# Designing a minibinder against a bacterial UspA domain protein

The target is a bacterial protein containing a UspA (universal stress protein A) domain. Its site spans helices and adjoining loops, mixing hydrophobic side chains with polar and charged ones.

Target sequence: MKMIILAISTTRQSPKTVEYALETAKAQGAKLLGLFIVDPSLPDGIFAKLTDIGFIGDKPSEHLHQSILKEYENRATKRLMEICEMSKAKGLECETIIREGEFLKECLDVIKEKKADMVILTRAKRSYLSRFLFGSAVSELMKYAPCPVKVVEEN

Starting binder, a helical design of 91 residues: NSKEEKEKEIEEAIKKILDEYQEKMAKKLEGMSLSDKIRAAKKEVKELYKLYNKSGDGSSVLSILLIKLVPSVVLDIFDLIEEIEEEEENQ

In silico complex, binder last:
């Protein structure tokens, strides 16, 4: 059975990306793997933005930094469960994985471990967090991934 | 061990309180304009951050509640700011 990875790293809804992944998996008779990669630098990006716009004046303490990551992992779990429910409603097999690490490294590792036939990414050019987390990772993934990479633009 | 069971019961009660707070906050913000949501969110973060810093030893039920609540509020506010900025760029 073919496997398609939907790889995400923010809790944005990404409706175009999710719809594309579900339709593609159904058309190919593939299993869907929801992969959420939680970047440990995420709180740094959030606090940099909040400081820049004047909401707060300081970097988070190490304790608060870790607490934000923990809460984001909880939200990641809920988001993956929502996607899995949508997959089941379309008669698809669905698996979910959460990884903590840099997007490129963790995504490549899972692609290889699961022998994925395709990976689908979301891109939101207008999202600060998307730009902060991805940087050049999308182009690098396209260069090094052992399978086709599809990037869906969410706006 | 009854000590471990009691600690687990306290953690579950804290989680329930936090879930109820988040639901009430989402409902309170429902129907507000985005600018009003931002204003309310900024005020809330400032108040929570003050309480967190004053009580922040992590040893009391109150400080445990704040440690769990503050991250959730920060993430919610950040999401709201991103939504607003994306809407402005679409103009």

All structures and binding changes here come from a model's assessment of each predicted interface, not from measurement. Substitutions are in the binder, and the residues they contact belong to the target.

## Variant 1

Asp79Phe replaces a helix 3 residue that forms a salt bridge with target Arg75. Predicted binding is essentially unchanged, and the starting design remains the running best. Phe79 rests against target Arg12, Tyr72 and Leu129, so new packing may offset the lost charge pair.

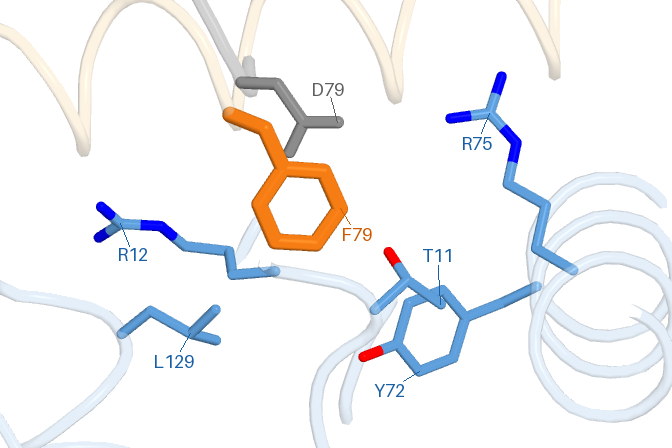
Asp79Phe, with the old side chain gray, the new one orange, and target residues including Arg12, Tyr72, Arg75 and Leu129 blue. Each close-up shows one of several predicted models, with close polar atoms joined by dashes; the text goes by what most predictions agree on, which may be fewer bonds.

## Variant 2

Lys28Ser/Asn53Pro/Glu89Ala changes a helix 1 residue and a loop residue, neither in steady target contact, plus a helix 3 glutamate that grazes target Arg126. The combination is predicted to strengthen binding and becomes the running best. Contacts at these positions stay the same and do not explain the gain.

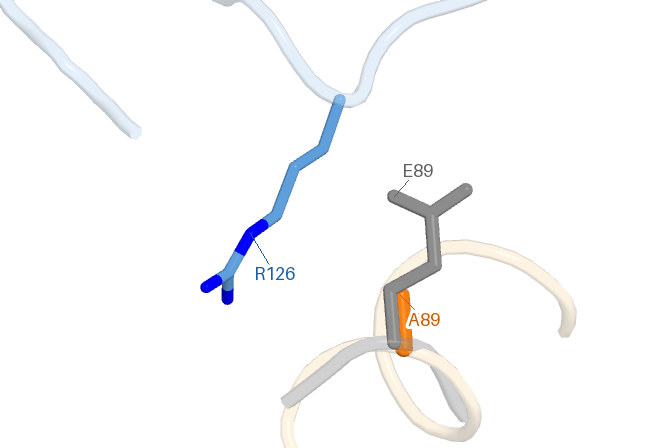
Glu89Ala beside target Arg126.

## Variant 3

In Ala41Asn/Ser55Thr/Ala89Glu, the old Ala41 in helix 2 lies against target Phe55, while binder Ser55 and Ala89 brush target His63 and Arg126, respectively. The calculation strongly disfavors this variant and cannot place it reliably. A larger, polar asparagine may fit poorly against the phenyl ring, though its effect is not isolated.

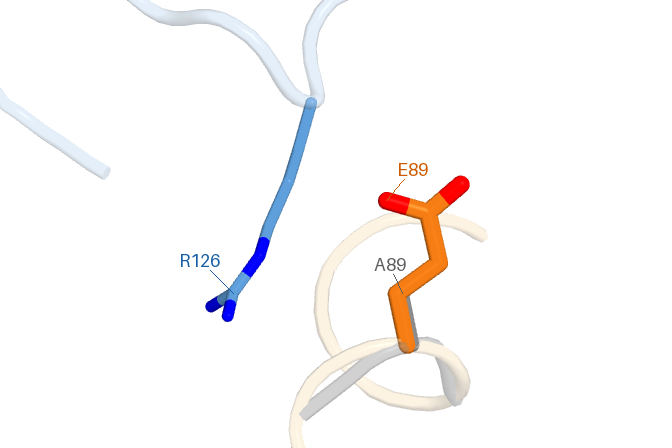
Ala89Glu near target Arg126.

## Variant 4

Ile81Met/Glu82Arg/Glu86Tyr alters helix 3. Ile81 touches target Ile53 and Phe55, Glu82 hydrogen-bonds to target Ser127 and the backbone of Tyr128 and Leu129, and Glu86 pairs with target Arg12. Binding is predicted to weaken.

Met81 shifts away from target Phe55, Arg82 bonds to target Thr10 instead, and Tyr86 trades the salt bridge for packing and a bond to the target's Asn155 backbone. Losing two acids near the positive target Arg12 may be costly.

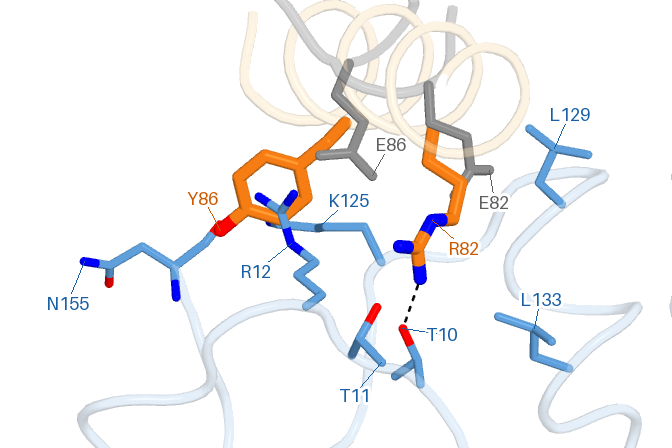
Glu82Arg/Glu86Tyr with target Thr10, Arg12, Lys125, Leu129 and Asn155.

## Variant 5

Gln22Leu/Leu62Asn/Asp76Phe replaces two residues without steady contacts and a helix 3 aspartate paired with target Arg75. The calculation finds little difference, so the running best stands. Phe76 finds no lasting partner, and binder Ser72 loses a hydrogen bond to the same arginine, suggesting that these polar links are dispensable.

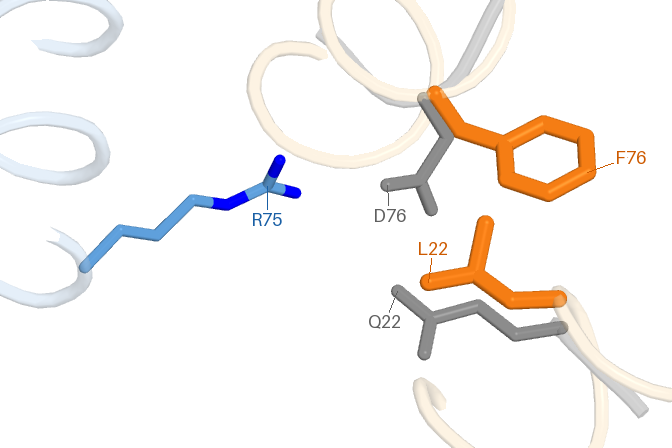
Gln22Leu/Asp76Phe, shown with target Arg75.

## Variant 6

Tyr49Gln/Glu85Ser affects two helices. In helix 2, Tyr49 contacts target Phe47 and Leu64 and bonds to the backbone of target Asp58 and Lys59. In helix 3, Glu85 forms a salt bridge with target Lys49. The pair is predicted to weaken binding greatly, and no dependable bound arrangement emerges. Loss of the ring, the charge or both could be responsible.

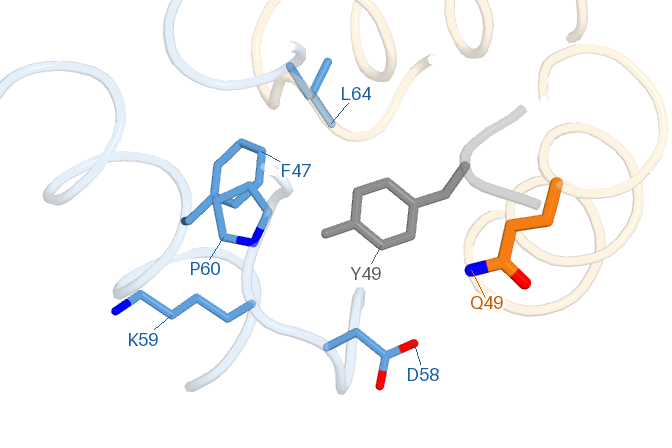
Tyr49Gln laid onto the earlier design's pose, with target Phe47, Asp58, Lys59, Pro60 and Leu64.

## Variant 7

Leu75Phe/Glu82Gln enlarges a helix 3 leucine seated among target Ile68, Glu71, Tyr72 and Arg75, and neutralizes the glutamate bonded to target residues 127–129. The calculation disfavors the change. Phe75 additionally reaches target Leu42 and Ile46, but Gln82 loses the hydrogen bonds. A neutral amide probably suits those backbone groups less well than a carboxylate, although the bulkier ring could also contribute.

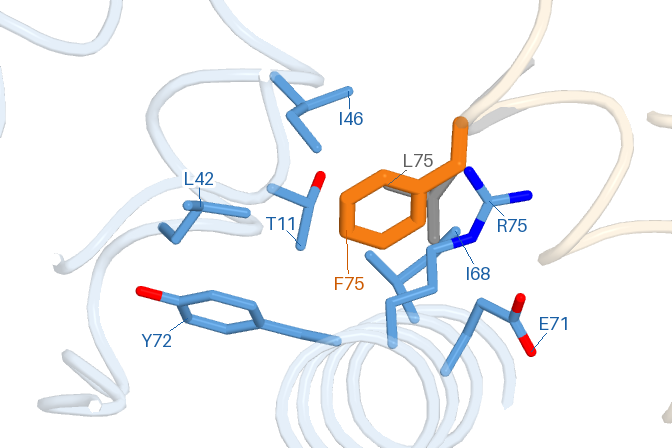
Leu75Phe among target Leu42, Ile46, Ile68, Glu71, Tyr72 and Arg75.

## Variant 8

Tyr52Phe/Val70Ser/Glu86Asp changes a loop tyrosine hydrogen-bonded to target His63 and Ser67, a valine skimming target Leu64, and the glutamate paired with target Arg12. Predicted binding falls sharply, leaving the binder's position uncertain. Phenylalanine lacks the bonding hydroxyl and aspartate has a shorter reach, but the individual effects cannot be separated.

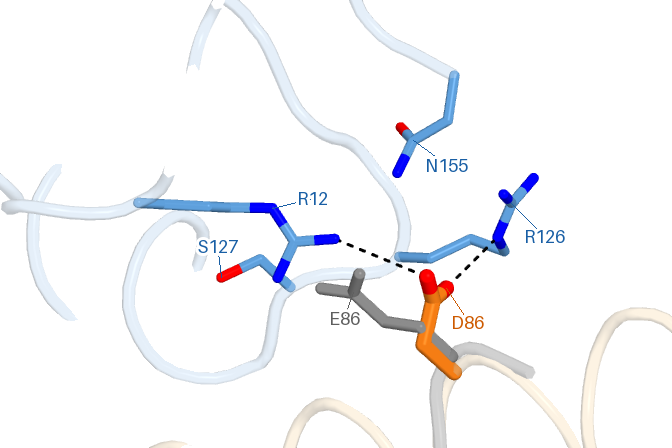
Glu86Asp with target Arg12, Arg126, Ser127 and Asn155.

## Variant 9

Phe78Leu/Ile81Met alters neighboring turns of helix 3, where Phe78 meets target Ile46, Lys49, Tyr128 and Leu129, and Ile81 meets target Ile53 and Phe55. This is predicted to weaken binding. Leu78 keeps only target Ile46 and Leu129, and Met81 again leaves target Phe55. Both probably cover this largely hydrophobic surface less well.

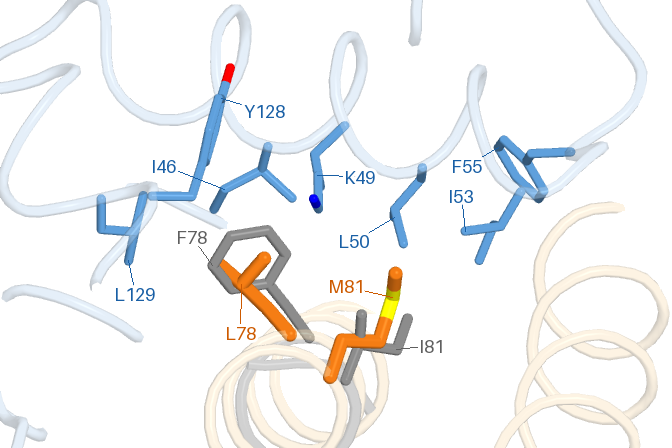
Phe78Leu/Ile81Met with target Ile46, Lys49, Ile53, Phe55, Tyr128 and Leu129.

## Variant 10

In Lys46Met/Glu82Tyr/Asn90Gln, the old Lys46 grazes target Phe55, Glu82 bonds to target residues 127–129, and Asn90 bonds to target Arg126. The variant is disfavored by the calculation. Met46 remains peripheral, Tyr82 lies against target Arg12 and Leu129 without hydrogen bonds, and Gln90 only brushes target Asn155. Packing seems a poor replacement for these polar interactions.

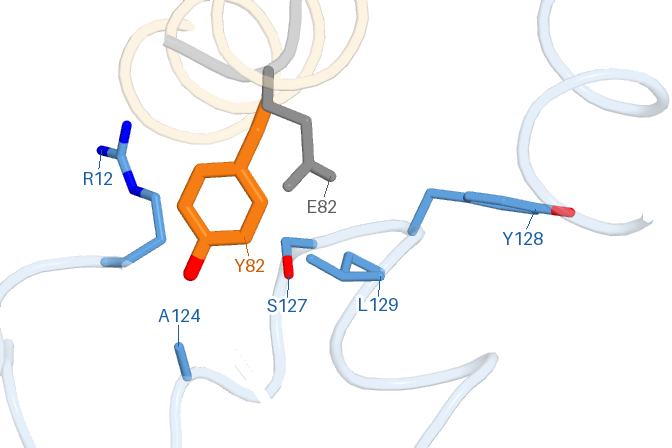
Glu82Tyr beside target Arg12, Ser127, Tyr128 and Leu129.

## Variant 11

Tyr52Asp replaces the loop tyrosine that bonds to target His63 and Ser67 while resting on His63 and Leu64. This single substitution is predicted to weaken binding substantially. Asp52 still touches target Leu64 but bonds to target Ser61 instead, and several helix contacts shift. The short acid apparently cannot reproduce tyrosine's combination of ring surface and far-reaching hydroxyl.

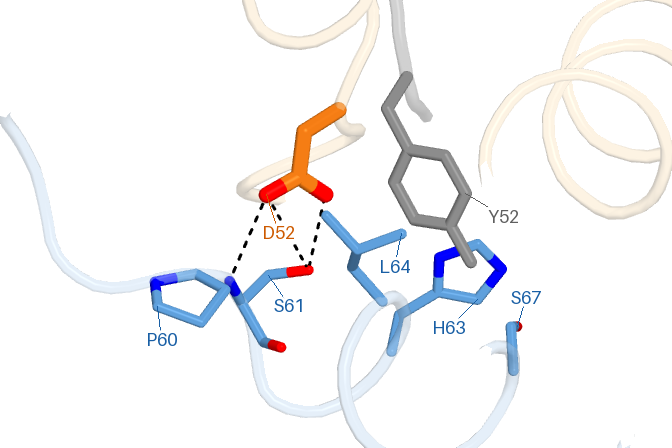
Tyr52Asp with target Ser61, His63, Leu64 and Ser67.

## Variant 12

Tyr49Phe removes the hydroxyl from the helix 2 residue that touches target Phe47 and Leu64 and bonds to the backbone of target Asp58 and Lys59. The calculation favors it, making this the running best. Phe49 gives up the hydrogen bonds and settles against target Ile56, Pro60 and Leu64. These nonpolar neighbors may prefer a plain ring, which avoids the cost of stripping water from a hydroxyl.

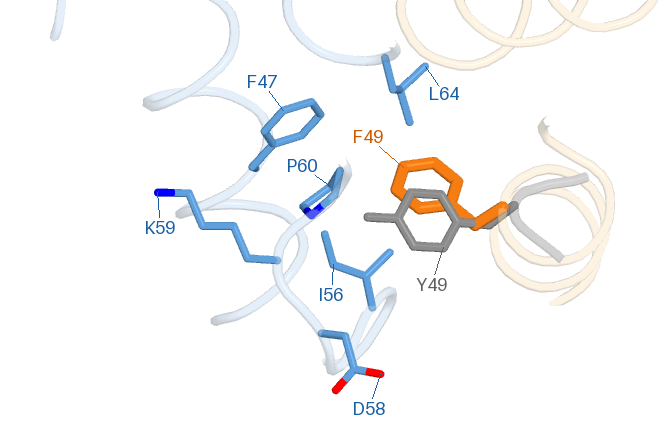
Tyr49Phe among target Phe47, Ile56, Asp58, Lys59, Pro60 and Leu64.

## Variant 13

Val74Leu/Phe78Tyr enlarges two helix 3 residues. Val74 only skims target Ile46, Leu50 and Ile68, while Phe78 contacts target Ile46, Lys49, Tyr128 and Leu129. Binding is predicted to strengthen, and both substitutions join the running best.

Leu74 now sits against target Ile68, and Tyr78 exchanges target Tyr128 for Leu50. Better filling of the space between the helices is a plausible reason, though neither substitution can be credited alone.

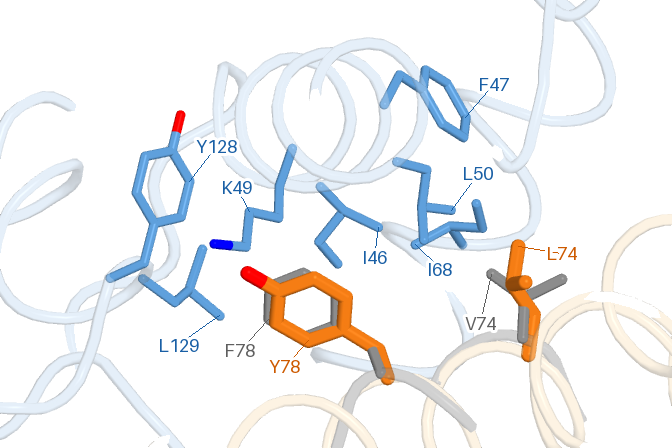
Val74Leu/Phe78Tyr with target Ile46, Lys49, Leu50, Ile68, Tyr128 and Leu129.

## Variant 14

Lys42Tyr/Tyr78Leu replaces a helix 2 lysine that lies on target Phe55 and bonds to the target's Gly54 backbone, along with the ring contacting target Ile46, Lys49, Leu50 and Leu129. The pair is heavily disfavored by the calculation. Tyr42 keeps the packing but loses the bond, and Leu78 again reaches only target Ile46 and Leu129. This fits a preference for a ring at position 78, although leucine is never tested there alone.

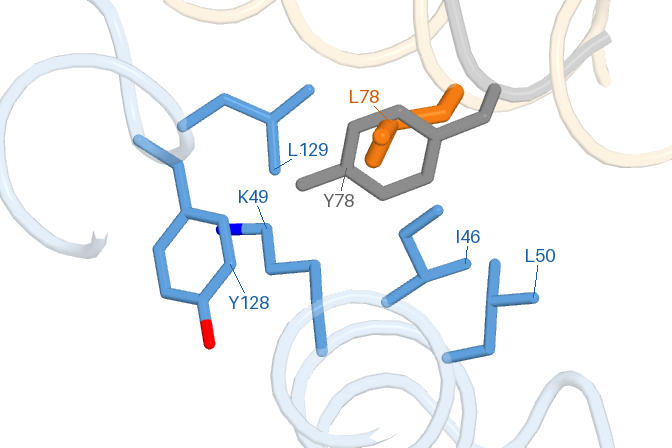
Tyr78Leu near target Ile46, Lys49, Leu50, Tyr128 and Leu129.

## Variant 15

Lys6Ile/Leu80Asp/Ile81Val changes two residues with no steady target partner and shortens the isoleucine on target Ile53 and Phe55. Much weaker binding is predicted. Val81 touches target Lys49 and Ile53 but misses Phe55, as methionine does. Ile6 and Asp80 make no lasting contact, though aspartate, a poor helix former, might destabilize helix 3.

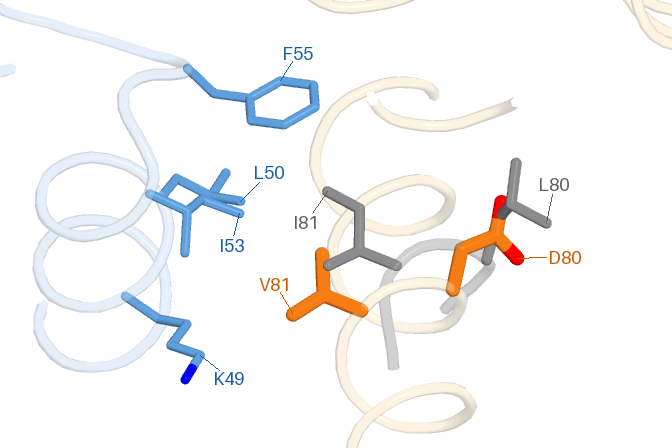
Leu80Asp/Ile81Val with target Lys49, Leu50, Ile53 and Phe55.

## Variant 16

Tyr52Val/Glu82Leu/Glu83Asp replaces the tyrosine bonded to target His63 and Ser67, the glutamate bonded to target residues 127–129, and a neighbor without steady contact. The calculation strongly disfavors the set and yields no trustworthy placement. Neither valine nor leucine can form side-chain hydrogen bonds, so two polar anchors are probably lost together.

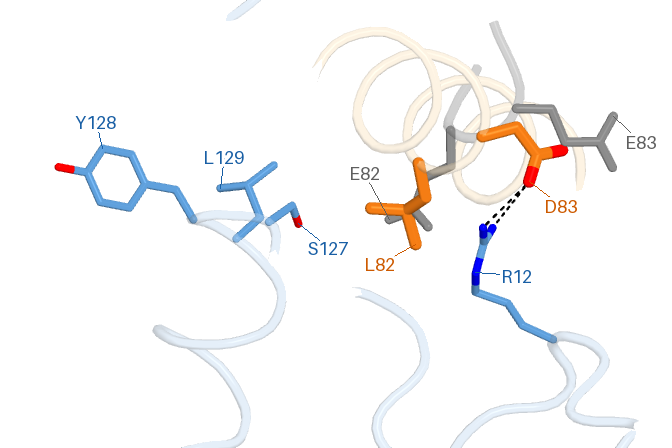
Glu82Leu/Glu83Asp beside target Arg12, Ser127, Tyr128 and Leu129.

## The final design

Variant 13 is the overall best. It carries Lys28Ser/Tyr49Phe/Asn53Pro/Val74Leu/Phe78Tyr/Glu89Ala and is predicted to bind far better than the starting design, with a confidently modelled interface.

Final sequence: NSKEEKEKEIEEAIKKILDEYQEKMAKSLEGMSLSDKIRAAKKEVKELFKLYPKSGDGSSVLSILLIKLVPSVLLDIYDLIEEIEEEEANQ

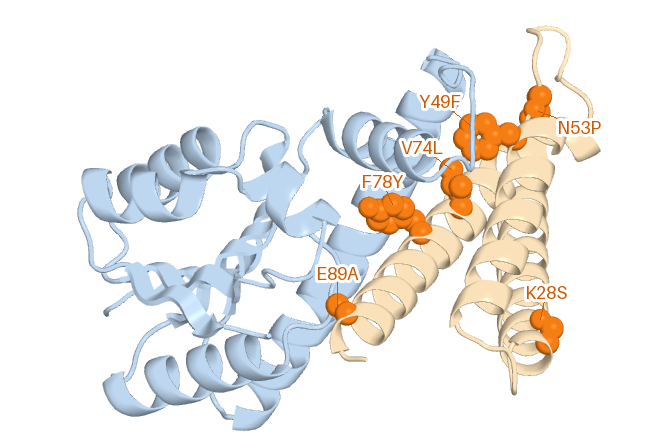
The final complex, with the target pale blue, the binder pale orange and side chains that differ from the start as orange spheres.

## What this target wants from a binder

The predictions favor a hydrophobic face built from binder helices 2 and 3. It uses phenylalanine at position 49 against target Phe47, Ile56, Pro60 and Leu64, leucines at 74 and 75 against target Ile68, and an aromatic ring at 78 by target Ile46 and Leu129. Binder Ile38, Ala41, Lys42, Val45 and Ile81 gather around target Phe55.

They also favor polar anchors: tyrosine at 52 for target His63 and Ser67, and glutamate at 82 for target residues 127–129. Binder Glu85 and Glu86 complement target Lys49 and Arg12. Single substitutions support the choices at 49 and 52, while the evidence elsewhere comes from combined changes or contacts alone.

Either salt bridge to target Arg75, from binder Asp76 or Asp79, appears individually expendable. The calculations argue against removing the rings at 49, 52 or 78, replacing Glu82 or Glu86, putting asparagine at 41, or exchanging Ile81 for a side chain that misses target Phe55.